Shaping a minibinder for a Geoglobus DUF2299 protein

The binder covers a face of the target built mainly from strands and their adjoining loops, where hydrophobic side chains lie among charged and polar ones. The target is a DUF2299 domain-containing protein from Geoglobus, and the binder is a helical miniprotein of 63 residues. Every structure and binding outcome here is a computer prediction, not a measurement.

Target sequence: MNFKEMVRNWLMDEGFFKKEVEDENADFHFIIEVSPGSGQVIDVIAPKGRDLLLVASGIKLSDEHYAKVMGLSEKEREKLMWEIRFDLLFLATEFQIVPDAMNPQLFQFTRKLYPEDLTRQVLMDAISEVHKCKLYVVWKMRQKFDRMSGGEEVMYR

Starting binder: NENYEKVKKYLLKVKDNDESGAKLNFLFILLQDAIDSGASEEVKQKILKKIVDELEKTLKEQQ

The two are predicted to dock like this:
């Protein structure tokens, strides 16, 4: 069984597999959902010409939460973004803030896996960590900006 | 930089789409790898252009 089919089968057996994407930059690119029907997707990518597997996902702040972040003074926004960066610092999952930390439209999370060390458990742990990074962003924004009593939480996909 | 400004503008407007989002996620990874490795401005601009093209395609499809 080749590497692509091994990865596909693991994702299928876990019930995570959603679909394959045609991607000119990849040997293969799968989209998965950890919770089927949730709309929360993660990418599993084998880049062309590299002995590497990526587990990655981006999460955009909701329009409401982005507006609230941008409504903070520069000093308070900087403090929040440093707090977020330190909260994420020690994870094996890498993160990027697009376009930058003072204008955080998108949080991009990436975990790099090396096929020579890859097991089903390693893949599932990477998927879980990337998923939790997305939950962290949502929960951090809700904690900071959503009212606790009686209010509806801002919905994310 | 014209492409960088387009990315900031278009990213605010794009709605979630599994396939386009997946391609964009990988393109952002490729851009960051180029930045981290000290790639030339020409290489970074080529990746930015691909990001812009994908964003424009996605926005057109949203109409």
């Amino acid at each position: 069984m080749n590497f692509k089919e091994m990865v596909r089968n693991w994702l299928m057996d876990e019930g995570f597999f959603k679909k394959e994407v045609e991607d000119e930059n990849a040997d293969f690119h799968f989209i998965i959902e950890v919770s089927p029907g949730s709309g929360q997707v993660i990418d599993v990518i084998a880049p062309k010409g590299r002995d590497l597997l990526l587990v990655a996902s981006g999460i955009k702040l909701s329009d409401e939460h982005y507006a609230k972040v941008m409504g903070l003074s520069e000093k308070e926004r900087e403090k929040l973004m440093w707090e977020i960066r330190f909260d994420l610092l020690f994870l094996a999952t890498e993160f990027q803030i697009v376009p930058d930390a003072m204008n955080p439209q998108l949080f991009q999370f990436t975990r790099k896996l090396y096929p020579e060390d890859l097991t089903r458990q390693v893949l599932m742990d990477a998927i879980s960590e990337v998923h939790k990074c997305k939950l962290y962003v949502v929960w951090k924004m809700r904690q900071k900006f959503d009212r606790m009593s009686g209010g509806e939480e801002v919905m994310y996909r | 930089n014209e492409n960088y400004e387009k990315v900031k503008k278009y990213l605010l407007k794009v709605k979630d789409n599994d396939e386009s989002g997946a391609k964009l996620n990988f393109l952002f990874i490729l851009l960051q790898d180029a930045i981290d490795s000290g790639a030339s401005e020409e290489v970074k601009q080529k990746i930015l252009k691909k990001i812009v093209d994908e964003l424009e395609k996605t926005l057109k499809e949203q109409q």

Each round makes changes to the binder and is compared with the current lead, which at first is the starting design.

Round 1. In the binder's first helix, Leu11 rests against target Val98, Gln105 and Leu106. In the second, Ala22 meets target His29 and Ile31, and Phe26 covers target Asn25, Ala26, Ile45, Pro47 and Leu54. What does L11V/A22Q/F26N do?

Prediction: A large loss, with no reliable binding pose. Removing hydrophobic surface from two patches is a plausible cause, though the changes cannot be separated.

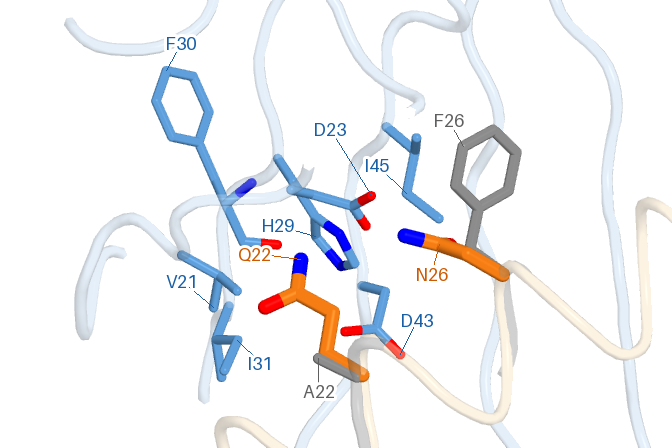
F26N and A22Q, laid onto the earlier pose near target His29, Ile31 and Ile45, with old side chains gray, new ones orange and target residues blue. In every panel, a dashed line is a polar contact in that particular model; only those that persist from model to model count as bonds in the text.

Round 2. Binder Tyr4, in the first helix, leans on target Pro99 and hydrogen-bonds to its backbone. How does Y4E/A22V/F26L fare, altering this residue along with Ala22 and Phe26?

Prediction: Affinity is much lower. Glu4 finds no lasting partner, Val22 adds contact with target Asp43, and Leu26 keeps only target Asn25 and Ile45. Lost packing or crowding at position 22 could be responsible.

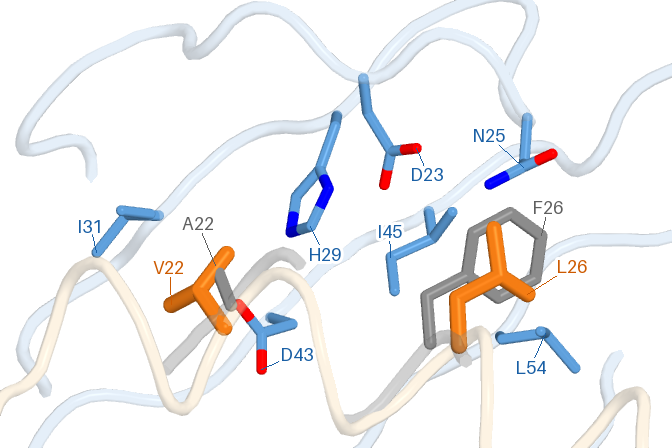
F26L and A22V near target Asn25, His29, Ile31, Asp43 and Ile45.

Round 3. What happens when F26Y adds a hydroxyl to the binder ring lying against target Ile45, Pro47 and Leu54?

Prediction: Binding weakens. Tyr26 hydrogen-bonds to the backbone of target Asn25 but loses target Ala26. The new bond may not repay the cost of drawing a hydroxyl out of water beside a hydrophobic patch.

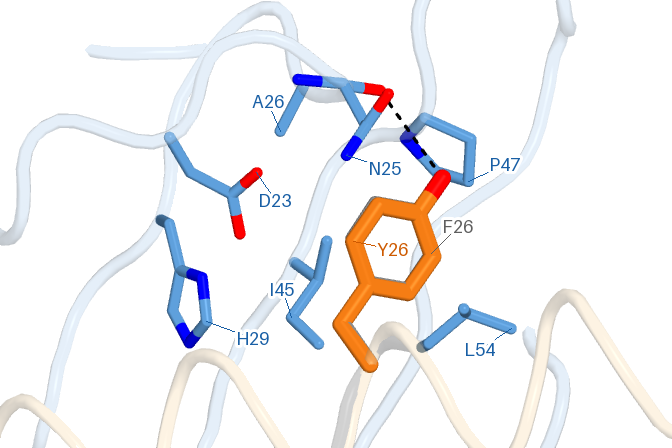
F26Y among target Asn25, Ala26, Ile45, Pro47 and Leu54.

Round 4. Binder Lys8, in the first helix, touches target Pro99 and makes a backbone hydrogen bond to target Gln105. Binder Leu30, a turn beyond Phe26, touches target Asn25. What follows from K8L/F26S/L30S?

Prediction: A large loss. Leu8 keeps the old contacts and adds target Asn103, but Ser26 trades its packing for a hydrogen bond to target Asp23, and Ser30 has no stable contact. The serines probably leave too much of the patch uncovered.

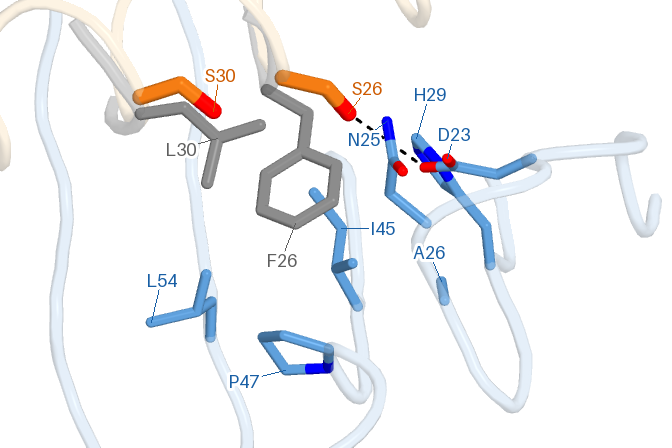
F26S and L30S near target Asp23, Asn25, Ile45 and Leu54.

Round 5. Binder Leu12, in the first helix, contacts target Tyr66 and Gln105. In the second helix, Asp18 forms a salt bridge with target Lys18, and Leu27 only grazes target Asn25. What is the effect of L12I/D18L/L27S?

Prediction: Affinity is far lower, and no dependable pose emerges. Leucine cannot make the salt bridge, and serine at 27 might loosen the binder's own fold, but neither explanation is tested alone.

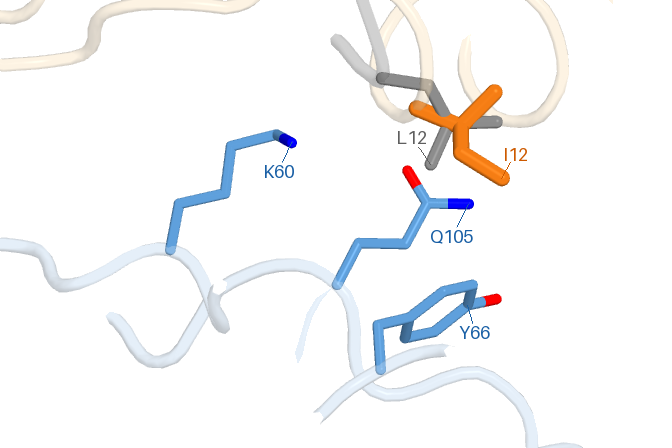
L12I beside target Lys60, Tyr66 and Gln105.

Round 6. Binder Gln32, in the second helix, lies against target Gln96. What does a positive charge do here, in Q32R?

Prediction: Essentially no change. Arg32 keeps that contact, forms a salt bridge with target Glu94 and hydrogen-bonds to the backbone of target Phe95. These bonds may merely replace ones made with water.

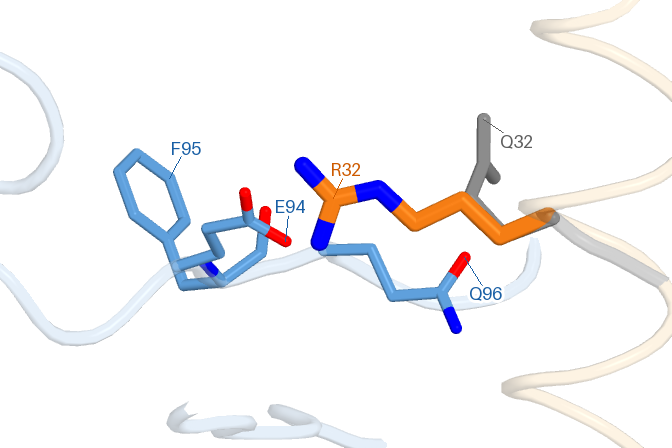
Q32R beside target Glu94, Phe95 and Gln96.

Round 7. How does Q32K, placing lysine at the same site beside target Gln96, compare with the current lead?

Prediction: Affinity is about the same. Lys32 also pairs with target Glu94 while touching target Gln96, which suggests that this salt bridge brings little net benefit.

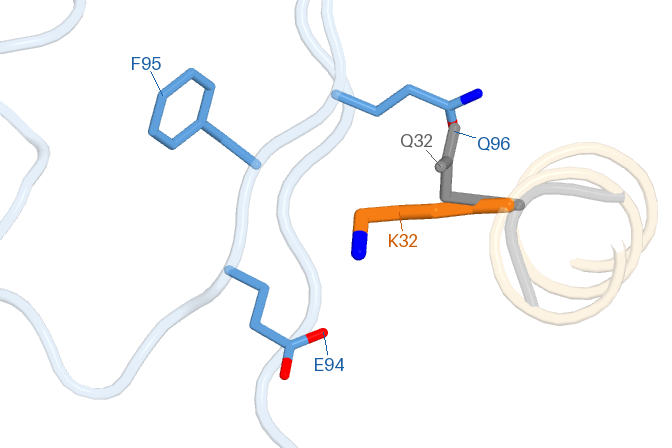
Q32K beside target Glu94, Phe95 and Gln96.

Round 8. Binder Val14, in the loop between the helices, hydrogen-bonds through its backbone to target Lys60. Binder Asp33, in the second helix, pairs with target Arg50 and Lys112, and Ala22 sits against target His29 and Ile31. What comes of V14T/A22S/D33A?

Prediction: A loss. Thr14 preserves the backbone bond, and Ser22 hydrogen-bonds to target Asp43 as binder Asn25 lets go of it. Ala33 makes no lasting contact, so the missing salt bridges are a likely contributor.

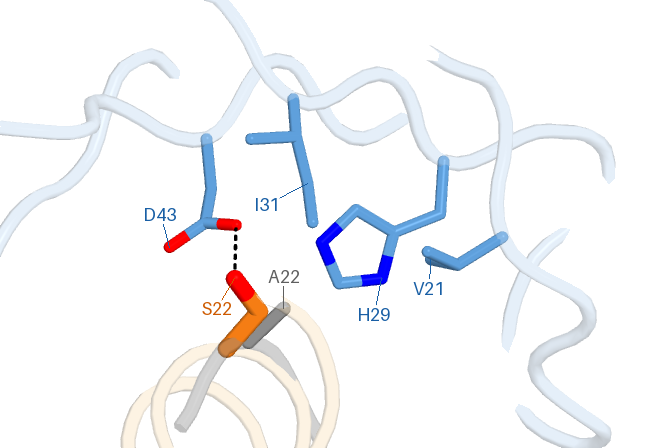
A22S near target His29, Ile31 and Asp43.

Round 9. Binder Asn25, in the second helix, hydrogen-bonds to target Asp43 and touches target Gln108. What does N25E do?

Prediction: Binding weakens sharply. Glu25 hydrogen-bonds to target Gln108 and the backbone of target Ser57 and Gly58, but it also places a negative charge against target Asp43. Repulsion probably outweighs the added bonds.

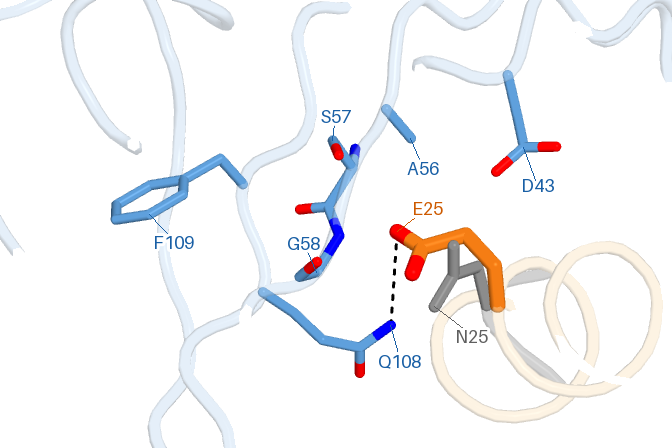
N25E among target Asp43, Ser57, Gly58 and Gln108.

Round 10. A22V/F26W/L30S enlarges the binder residues facing target Ile31 and Ile45 and shrinks the leucine touching target Asn25. How does it fare?

Prediction: A large loss, without a trustworthy pose. Valine and tryptophan may crowd the interface, although the lost leucine could matter too.

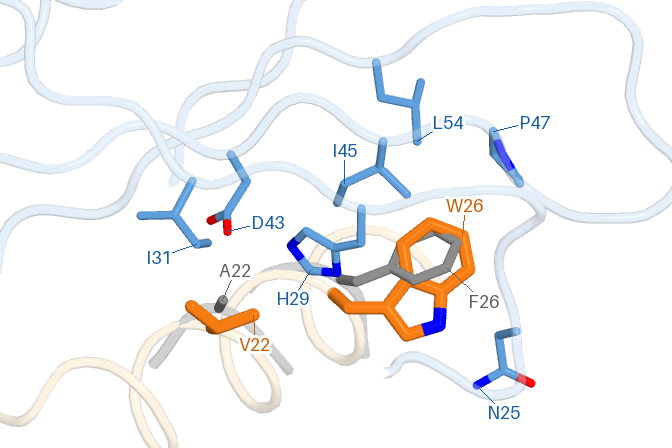
F26W and A22V near target His29, Ile31, Ile45 and Leu54.

Round 11. Binder Asn25 bonds to target Asp43, while binder Phe26 and Leu30 both touch target Asn25. What is the result of N25L/F26Y/L30F?

Prediction: Affinity is much lower, and the model settles on no convincing pose. Tyr26 is already unfavorable alone, and extra bulk beside it may compound the problem.

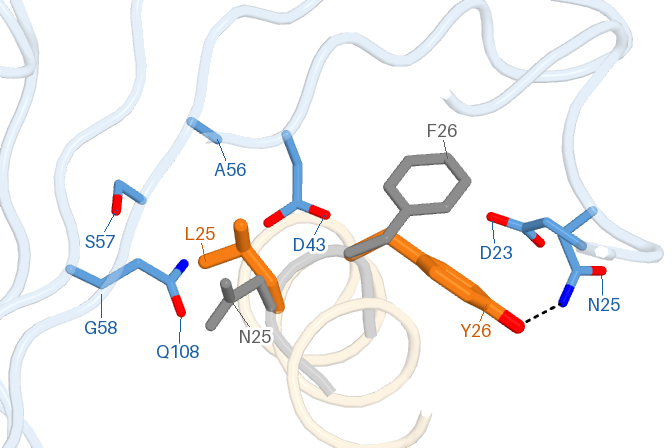
F26Y and N25L near target Asn25, Asp43, Ala56 and Gln108.

Round 12. A22G removes the binder methyl group that meets target His29 and Ile31. What happens?

Prediction: A gain, and this design becomes the current lead. Gly22 only brushes target His29 and Asp43, while binder Asp18 picks up target Val41 and binder Glu19 picks up target Val21. Glycine usually destabilizes a helix, but here it may let the helix sit closer. That would fit the losses in designs carrying Gln, Val or Ser here, though all had other changes.

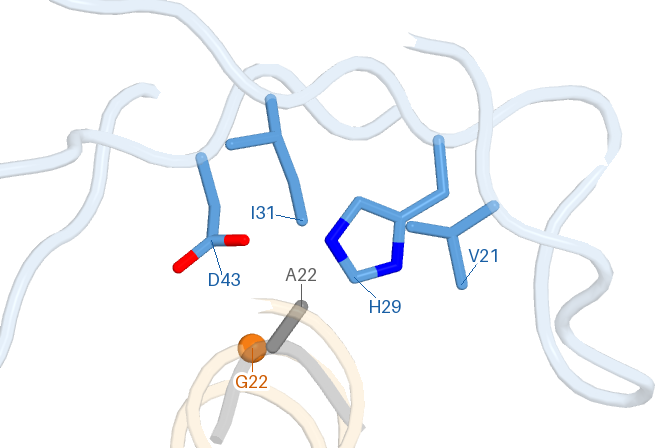
A22G near target Val21, His29, Ile31 and Asp43.

Round 13. With Gly22 in place, what does K8E/N25T/F26L do? The old binder residues touch target Pro99 and Gln105 (Lys8), Asp43 and Gln108 (Asn25), and the patch around Ile45 (Phe26).

Prediction: Binding strengthens, and all three changes pass into the current lead. Glu8 keeps the old contacts, Thr25 gives up the target Asp43 bond and rests on target Ala56 and Gln108, and Leu26 touches just target Asn25 and Ile45. Compact side chains may suit a closely seated helix, but no single change can be credited. Leu26 also appears in the loss of round 2, so its surroundings seem to matter.

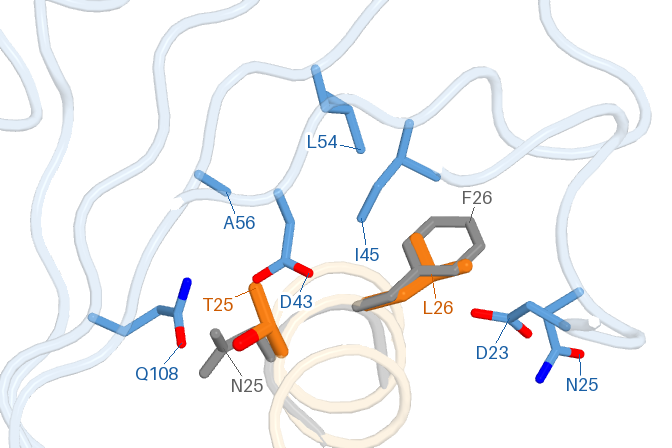
F26L and N25T near target Asn25, Ile45, Ala56 and Gln108.

Round 14. Binder Glu8 touches target Pro99, and Asp33 pairs with target Arg50 and Lys112. Binder Leu11, besides packing near target Val98, bonds through its backbone to target Lys60. What follows from E8W/L11P/D33E?

Prediction: A large loss. Trp8 lies on target Val98 and Pro99, and Glu33 keeps the salt bridges. Pro11 loses the leucine's packing, and binder Val14 releases target Lys60. Proline lacks a backbone NH and may distort the first helix.

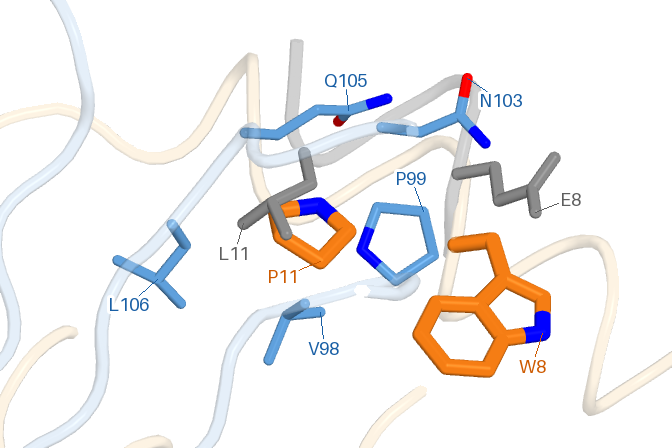
E8W and L11P near target Val98, Pro99, Gln105 and Leu106.

Round 15. E8L/D18L/D33Q neutralizes the binder acids beside target Pro99, target Lys18, and target Arg50 and Lys112, respectively. How does binding respond?

Prediction: Affinity is far lower. Leu8 retains only target Pro99, Leu18 and Gln33 hardly reach the target, and binder Leu11 loses most of its contacts. Without the salt bridges, the binder may slip out of position.

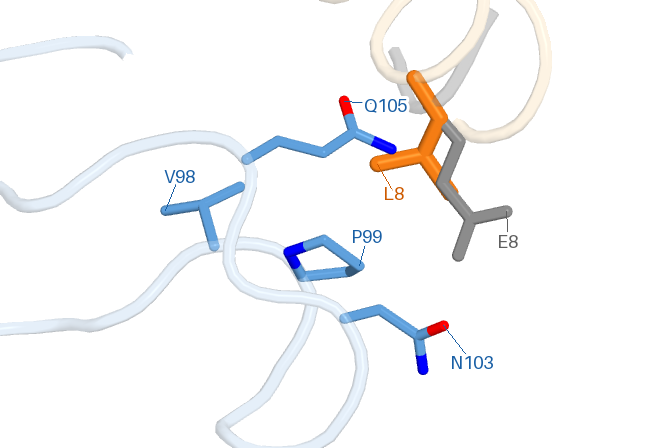
E8L near target Val98, Pro99 and Gln105.

Round 16. Binder Asp18 pairs with target Lys18 and touches target Val41. What does the longer acid of D18E do?

Prediction: No appreciable change, so Asp18 stays. Glu18 keeps these partners and adds a salt bridge to target Lys19, but it also approaches the negatively charged target Glu33. Attraction and repulsion may cancel.

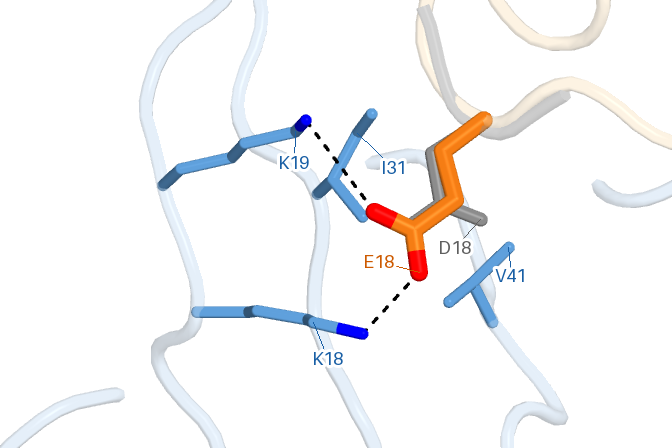
D18E near target Lys18, Lys19 and Val41.

Round 17. In the current lead, binder Gln32 both touches and hydrogen-bonds to target Gln96. What is the effect of Q32Y?

Prediction: Affinity holds about level, and Gln32 stays. Tyr32 exchanges the hydrogen bond for packing against target Val98 as well as Gln96. With rounds 6 and 7, this suggests a tolerant position.

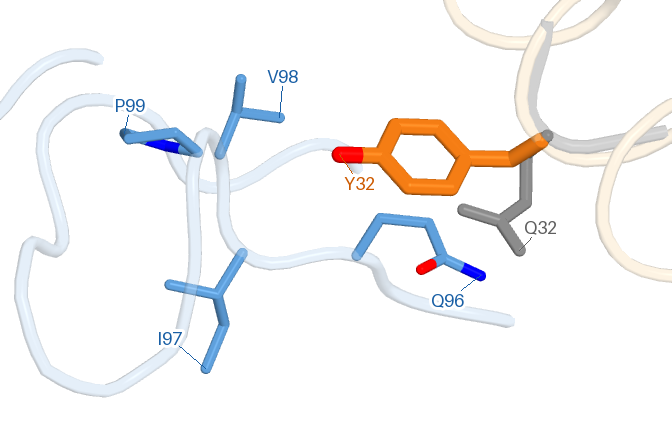
Q32Y beside target Gln96 and Val98.

Round 18. Binder Val14 bonds to target Lys60, Glu19 in the second helix touches target Val21, and Leu26 touches target Asn25 and Ile45. What comes of V14A/E19R/L26F?

Prediction: A large loss. Ala14 keeps its backbone bond and Phe26 regains its broad contacts, but Arg19 now lies by target Gly58, Lys60 and Leu106. The salt bridge from binder Asp18 to target Lys18 disappears. This rearrangement, perhaps driven by the charge reversal, may matter more than the restored ring.

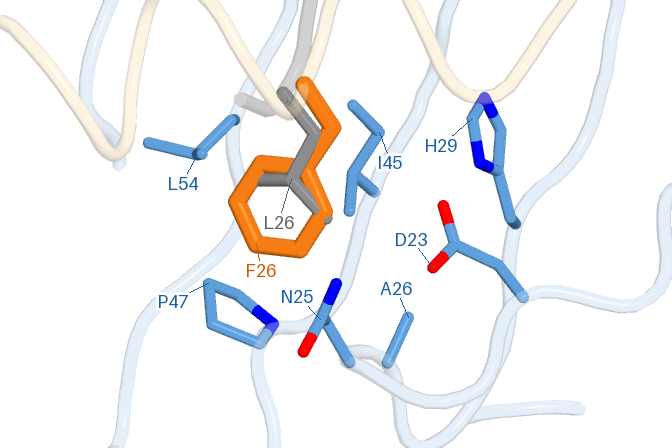
L26F among target Asn25, Ala26, Ile45, Pro47 and Leu54.

Round 19. What happens when L12A trims the binder leucine resting on target Tyr66 and Gln105?

Prediction: Binding is about unchanged, and Leu12 stays. Ala12 loses the packing but hydrogen-bonds through its backbone to target Gln105, so the leucine side chain appears dispensable.

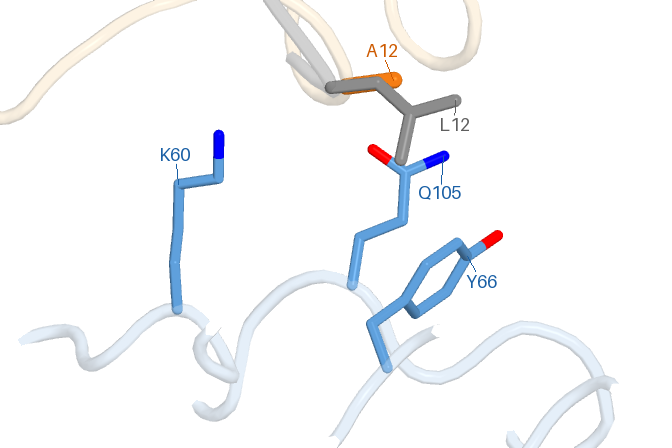
L12A near target Lys60, Tyr66 and Gln105.

The best design overall comes from round 13 and carries K8E/A22G/N25T/F26L. Its predicted affinity is much higher than that of the starting binder, and its interface is modelled with confidence.

Final binder: NENYEKVEKYLLKVKDNDESGGKLTLLFILLQDAIDSGASEEVKQKILKKIVDELEKTLKEQQ

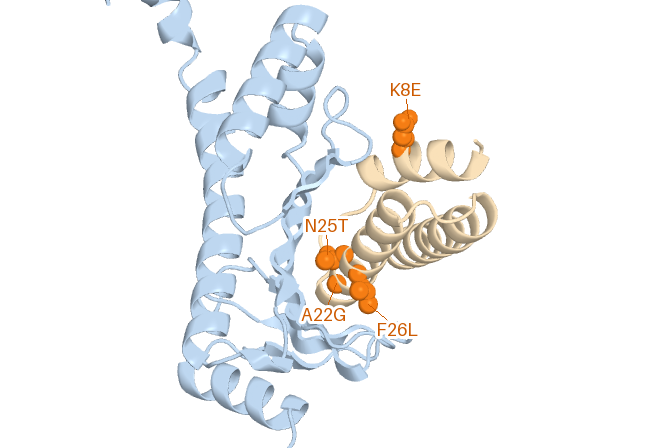
The final complex, with the target pale blue, the binder pale orange and side chains that differ from the start as orange spheres.

For this target, the predictions favor a second helix with compact side chains along its contact face. That means glycine at binder position 22, opposite target His29, a small uncharged residue such as threonine at 25, and a hydrophobic residue at 26, over target Ile45. Thr25 and Leu26 are supported only together with Glu8.

They also favor keeping binder Leu11 against target Val98 and Leu106, and acids at binder positions 18 and 33, facing target Lys18 and the Arg50 and Lys112 pair, although the losses at these sites all involve combined changes. Binder Phe28, on target Val98 and Leu106, and Ile29, on target Leu54 and Thr110, add hydrophobic contact but are never varied. Binder positions 12 and 32 leave room for choice.

The clearest things to avoid are an acid at binder position 25, next to target Asp43, and tyrosine at 26. Larger residues at 22, proline at 11 and arginine at 19 are also suspect. Extra hydrogen bonds and salt bridges do not by themselves raise predicted affinity on this surface, where close fit and compatible charge seem to count for more.